# Minibinder mutations against an ASCH domain-containing protein

The binder covers a surface of the ASCH domain-containing protein made of a loop rich in glycine and phenylalanine, a short stretch of strand, and helices that mix hydrophobic and charged side chains. The binder itself has 82 residues in three helices.

Target sequence: MTSESTPPADFASLPWAEFGFPGPLRDQLVGAILDGSKTSTTGLVVDYEHEGEALPEAGDRLVVVDSDERPVVVIEVTGVRVVPLADVDLAHVVDEGEGDTSVAEWRAGHERFWHGEEVRRALEDPGFTVDDTTQVVLERFRLIADLRLDDRSDANTP

Starting binder: MEREEALELAKKRFEEFKKRRIEEVEERHLMFQRGEIPASEAPTNMDFKIFKKMFRADKKLIKLAEKGDDDALESLAAFLNP

All structures and effects on binding described here come from computation, not experiment. Each binder mutant is compared with the reference, the best design up to that point.

## Ala39→Thr/Ala42→Gln/Phe48→Leu

This mutant is flagged for a predicted loss of affinity. In the starting binder, loop residue Ala39 touches target Asp100 and Glu105, and the Ala42 backbone hydrogen-bonds to target Arg112. Phe48, in helix 2, lies against target Glu18, Gly20, Phe21 and Pro22. The mutant cannot be placed reliably on the target, and no single mutation can be blamed.

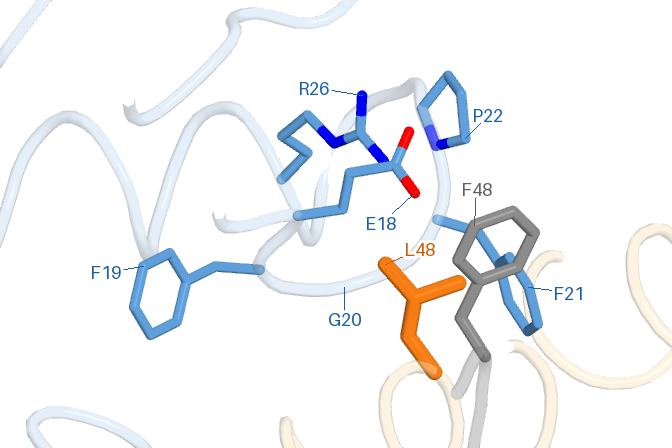
Phe48→Leu beside target Glu18 to Pro22, with the old side chain gray, the new one orange and target residues blue. Only one of the repeated predictions is pictured each time, with dashes for its possible hydrogen bonds; the description keeps to bonds found in a majority of the models.

## Phe48→Val

The Phe48→Val mutant is predicted to be a far stronger binder. Valine keeps the contacts with target Gly20 and Phe21 but gives up Glu18 and Pro22. Nearby, binder Thr44 moves from target His110 to Glu98, binder Lys49 gains a hydrogen bond to the target Thr42 backbone, and binder Asn45 loses one to target Thr41. A smaller side chain may let helix 2 settle better against the target loop. This mutant becomes the reference.

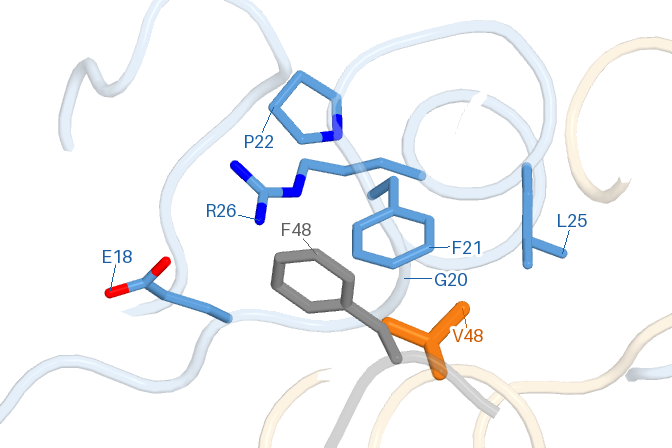
Phe48→Val with target Glu18, Gly20, Phe21 and Pro22.

## Ile22→Val/Glu41→Gln/Phe55→Arg

Once these mutations are introduced, modelled binding becomes far weaker, with no dependable structure for the complex. Ile22 in helix 1 and Phe55 in helix 2 both meet target Phe21 in the reference, while loop residue Glu41 only grazes target Arg112. Trimming one hydrophobic neighbor of that ring and charging another is a plausible cause, though neither is tested alone.

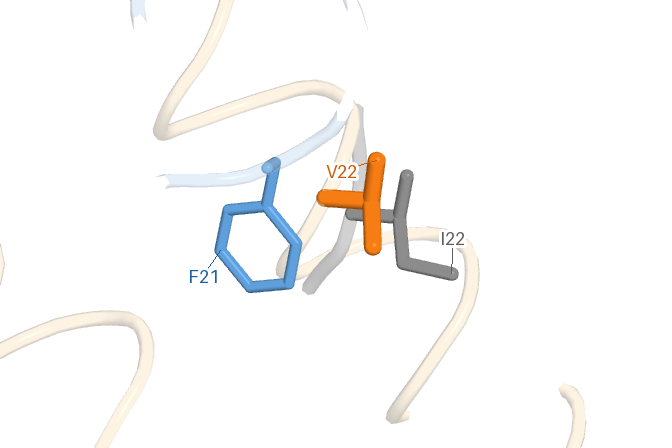
Ile22→Val with target Phe21.

## Asn45→Met

The predicted outcome for Asn45→Met is a large loss of affinity. Asn45, at the start of helix 2, rests on target Phe19 and Leu29, hydrogen-bonds to the target Gly20 backbone, and bonds through its own backbone to target Glu98. Methionine lacks the polar amide, but its complex is too uncertain to explain the loss.

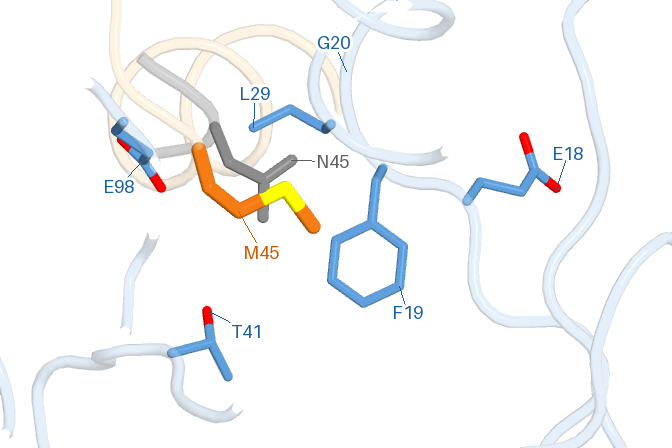
Asn45→Met with target Phe19, Gly20, Leu29 and Glu98.

## Asn45→Asp

Asn45→Asp is expected to leave complex formation about unaffected. Aspartate has nearly the shape of asparagine and keeps the same contacts, which may explain why the charge is tolerated. Binder Lys49 adds a hydrogen bond to target Thr41 without evident benefit. Asn45 stays.

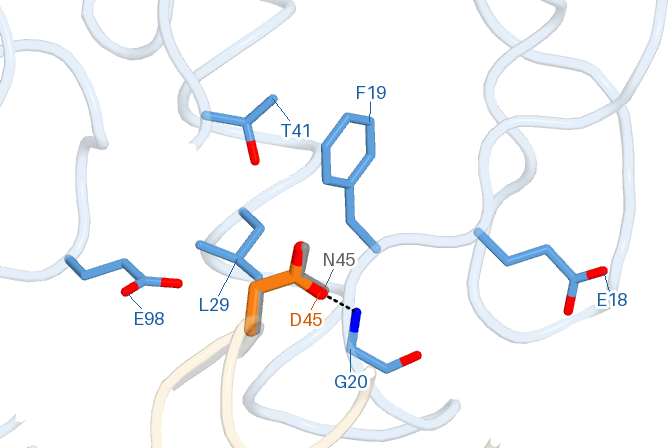
Asn45→Asp with target Phe19, Gly20, Leu29 and Thr41.

## Asp47→Met/Met54→Leu/Ala77→Val

With these mutations present, the binder's hold is predicted to loosen sharply. In helix 2 of the reference, Asp47 touches target Phe113, and Met54 touches target Glu118 and Ala122. Ala77, in helix 3, makes no lasting target contact. No trustworthy binding arrangement emerges for the mutant, so the cause is unresolved.

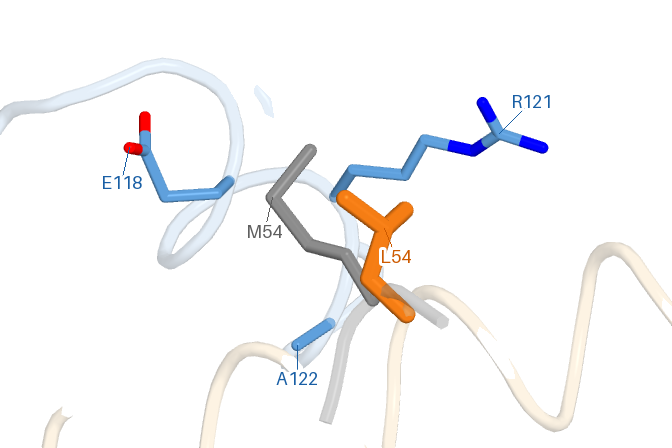
Met54→Leu with target Glu118, Arg121 and Ala122.

## Val25→Phe/Val48→Phe

This pair is flagged for a large predicted drop in affinity. Position 25, in helix 1, contacts target Phe21 before and after, while Phe48 spreads across target Glu18 to Phe21. Binder Lys52 gains a salt bridge to target Glu18, but binder Glu26 leaves target Pro24 and binder Ala39 leaves target Gly99 and Asp100. Added bulk may displace the binder, consistent with the earlier advantage of valine at 48.

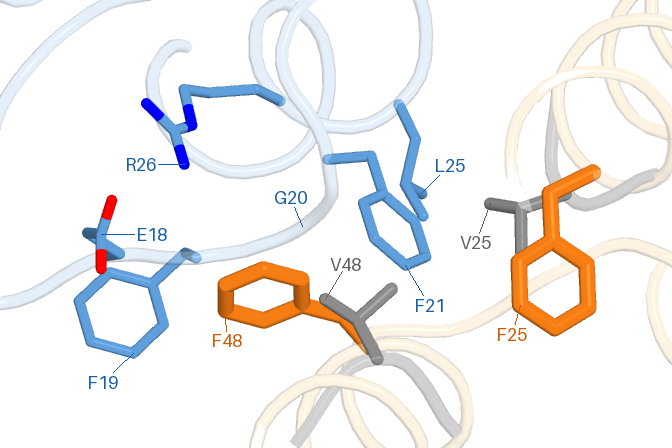
Val25→Phe and Val48→Phe with target Glu18 to Phe21 and Leu25.

## Asp47→Met/Ala57→Leu/Leu61→Arg

This helix 2 mutant is computed to be a stronger binder than the reference. Met47 keeps the contact with target Phe113, replacing a charge with a nonpolar chain better suited to an aromatic ring. Positions 57 and 61 previously have no stable target partner. Now Leu57 reaches target Ala122 and Glu124, and Arg61 forms a salt bridge with that glutamate, despite lying near the like charge of target Arg121. Binder Ser75 also gains a hydrogen bond to target Arg121. The credit cannot be divided, and all three mutations enter the reference.

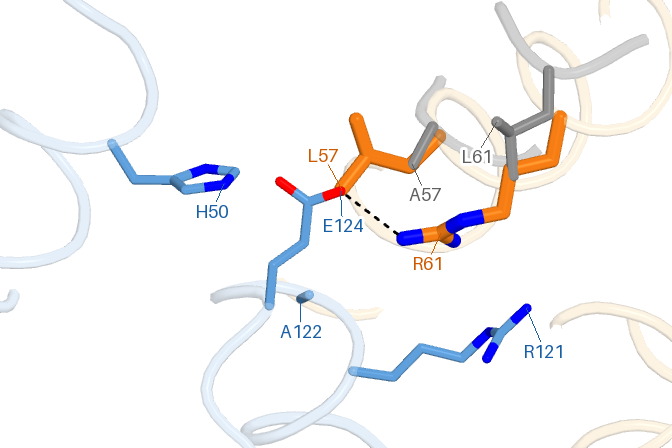
Ala57→Leu and Leu61→Arg with target Arg121, Ala122 and Glu124.

## Met46→Asp/Met54→Leu

With this pair introduced, modelled binding is neither appreciably tighter nor weaker. Met46, in helix 2, lies against target His110, Phe113 and Trp114. Aspartate gives up the latter two and hydrogen-bonds to the histidine, but sits near negatively charged target Glu96, so gains and costs may cancel. Leu54 keeps target Glu118 and Arg121 and adds Ala122. Neither mutation is kept.

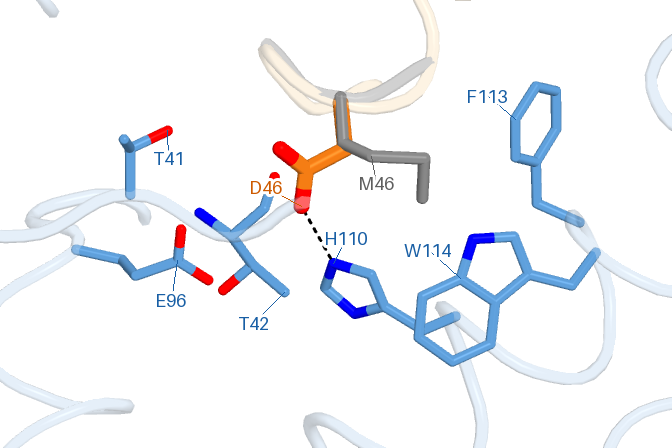
Met46→Asp with target Glu96, His110, Phe113 and Trp114.

## Phe51→Leu/Leu80→Tyr

The predicted outcome for this pair is a gain of affinity. In helix 2, Leu51 retains target Phe21 and Glu118 but no longer reaches Phe113. In helix 3, Tyr80 brushes target Arg121, where leucine has no regular contact. Binder Glu26 gains a hydrogen bond to the target Leu25 backbone, and binder Arg21 and Met54 gain packing against target Glu118 and Ala122, respectively. Less bulk at 51 may let its neighbors fit more closely, but Tyr80 could also contribute. Both are carried forward.

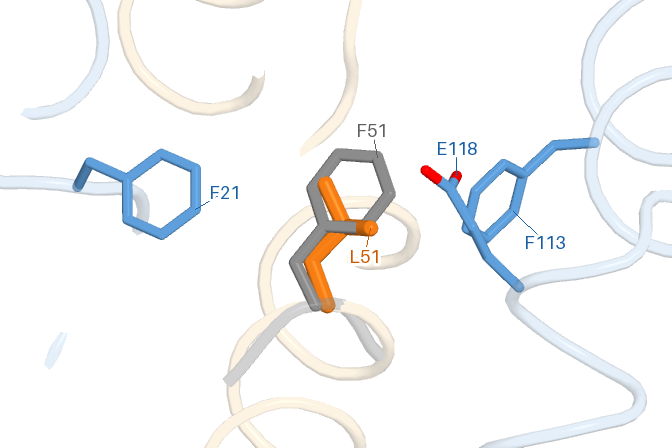
Phe51→Leu with target Phe21, Phe113 and Glu118.

## Lys52→Tyr

Lys52→Tyr is expected to have little effect on complex formation. Tyrosine keeps this helix 2 position against target Phe21 but loses hydrogen bonds to the backbones of target Glu18 and Gly20. Removing a positive charge near target Arg26 may compensate. Lys52 stays.

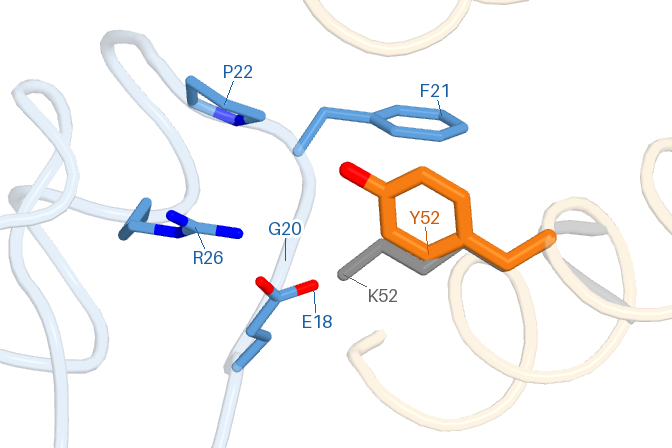
Lys52→Tyr with target Glu18, Gly20, Phe21 and Arg26.

## Asn45→Phe

With Asn45→Phe present, the binder's predicted hold stays about the same. The ring keeps target Phe19 and Leu29 and adds Thr41, perhaps offsetting the lost hydrogen bond to target Gly20. The backbone bond to target Glu98 persists. The reference is unchanged.

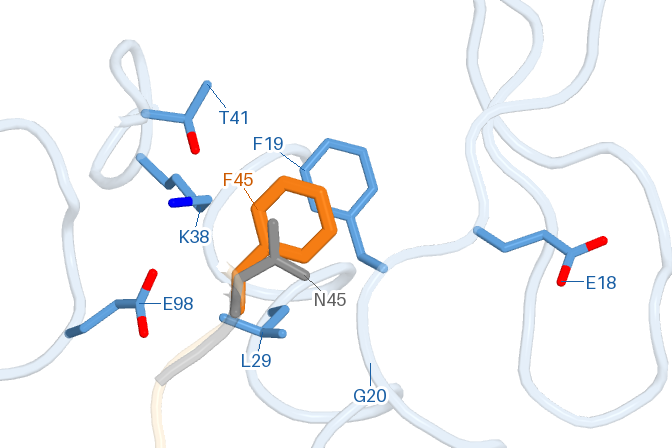
Asn45→Phe with target Phe19, Leu29, Thr41 and Glu98.

## Met46→Asp/Met54→Leu alongside Leu51 and Tyr80

On the current reference, this pair is flagged as roughly neutral for predicted affinity. Asp46 trades packing against target Phe113 and Trp114 for hydrogen bonds to target Thr41, His110 and the Thr42 backbone, again close to Glu96. Leu54 matches methionine's contacts. The new bonds may only repay the cost of placing a charge here, and the pair is not adopted.

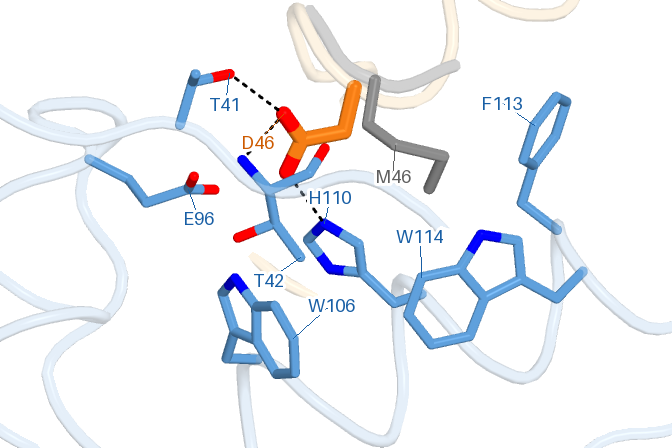
Met46→Asp with target Thr41, Thr42, Glu96 and His110.

## Ile50→Asn

The Ile50→Asn mutant is predicted to be a weaker binder. Both side chains reach from helix 2 to target Phe113 and Val119, and asparagine adds a hydrogen bond to target Asp47. Binder Met46, however, loses target Phe113. Burying an amide against hydrophobic residues probably costs more than the bond returns. Ile50 stays.

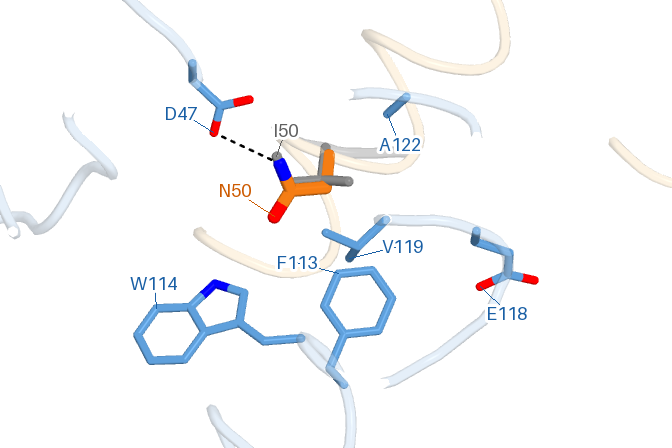
Ile50→Asn with target Asp47, Phe113 and Val119.

## Asn45→Lys

After Asn45→Lys, computed binding is essentially as tight as before. Lysine still lies on target Phe19 and Leu29 and hydrogen-bonds to target Thr41 instead of Gly20, apparently an even exchange. Binder Lys49 gains a salt bridge to target Asp47, but the reference stands.

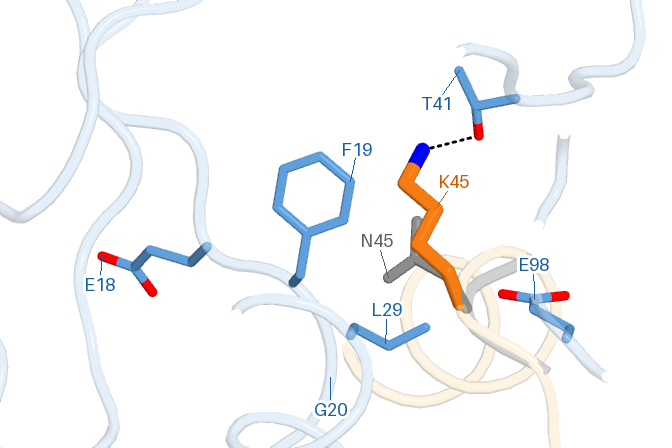
Asn45→Lys with target Phe19, Gly20, Leu29 and Thr41.

## His29→Val/Asn45→His/Met47→Gln

The prediction for this mutant is no real change in affinity. In helix 1, Val29 still touches target Pro24 and Leu25 but loses the Pro24 backbone hydrogen bond and the Gln28 contact. Binder Gln33 and Phe32 pick up those interactions, which may compensate. His45 reproduces asparagine's contacts, and Gln47 remains on target Phe113. None is carried forward.

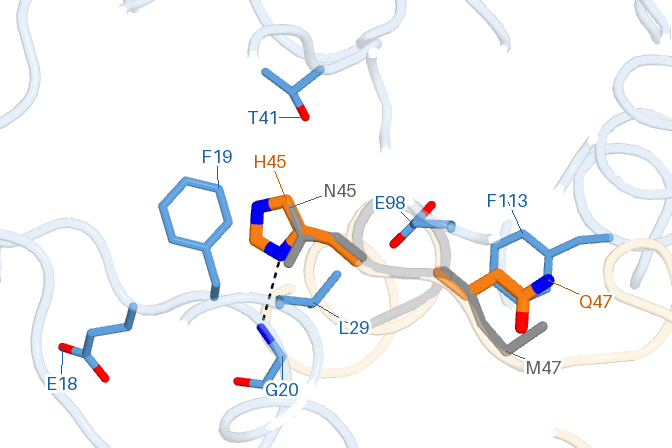
Asn45→His and Met47→Gln with target Phe19, Gly20, Leu29 and Phe113.

## Met46→Thr

Met46→Thr is expected to leave complex formation much as it is. The shorter threonine keeps target His110 and Trp114 but not Phe113, suggesting that this last contact is dispensable for position 46. Met46 stays.

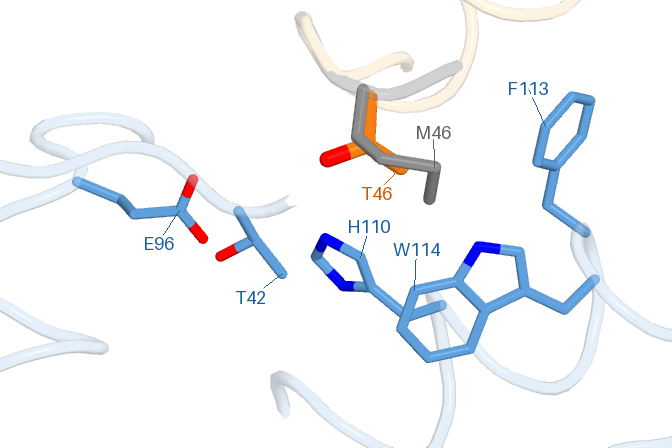
Met46→Thr with target His110, Phe113 and Trp114.

## Phe32→Lys/Met54→Leu

With this pair present, the binder's grip is predicted to hold about steady. Phe32, in helix 1, only skims target Glu98 and Gly99, whereas lysine hydrogen-bonds to the Glu98 backbone. Leu54 preserves the contacts with target Glu118, Arg121 and Ala122. The new bond seems to add little, and neither mutation is kept.

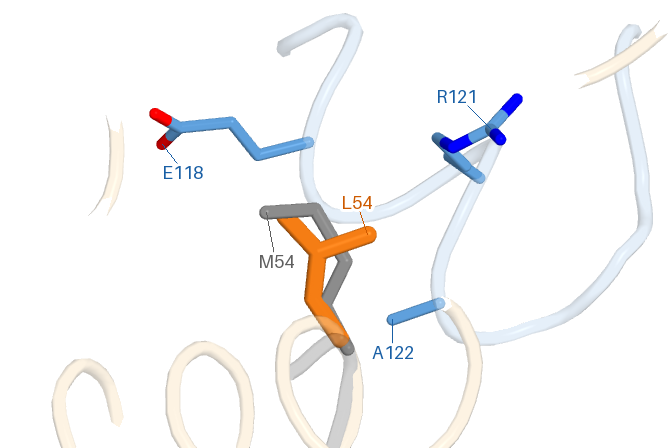
Met54→Leu with target Glu118, Arg121 and Ala122.

## The final design and what the target favors

The best design carries Asp47→Met/Phe48→Val/Phe51→Leu/Ala57→Leu/Leu61→Arg/Leu80→Tyr. It is predicted to bind far better than the start, with a confidently modelled interface.

Final binder: MEREEALELAKKRFEEFKKRRIEEVEERHLMFQRGEIPASEAPTNMMVKILKKMFRLDKKRIKLAEKGDDDALESLAAFYNP

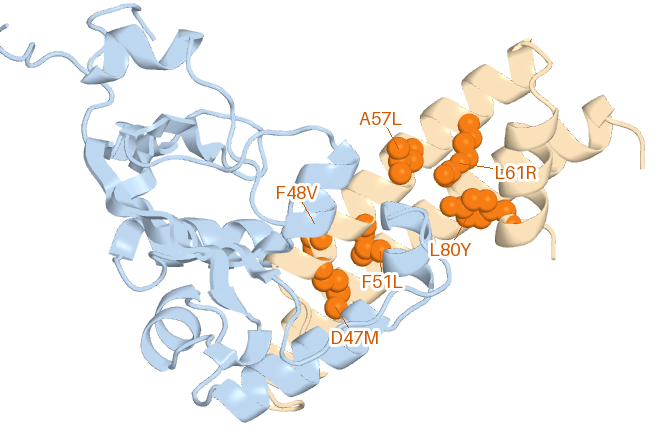
The final complex, with the target pale blue, the binder pale orange and side chains that differ from the start as orange spheres.

The predictions favor a hydrophobic cradle around target Phe21, built from binder Ile22, Val25, Val48, Leu51 and Phe55. Valine rather than phenylalanine at 48 is the clearest single preference. They also favor a nonpolar residue at binder position 50, facing target Phe113 and Val119. Met47, Leu57 and Arg61 are favored as a group, placing an uncharged chain on target Phe113 and extending the interface to target Ala122 and Glu124. Salt bridges from binder Arg21, Lys53, Arg56 and Asp58 border this core, though no mutant tests them.

Binder positions 46 and 52 tolerate different chemistry. Position 45 accepts aspartate, phenylalanine, lysine and, in combination, histidine, all retaining contact with target Phe19 and Leu29, while methionine is an unexplained exception. The predictions argue against paired aromatic rings at 25 and 48, against an amide at 50 even when it adds a hydrogen bond, and, less certainly, against trimming Ile22 while putting a charge at 55.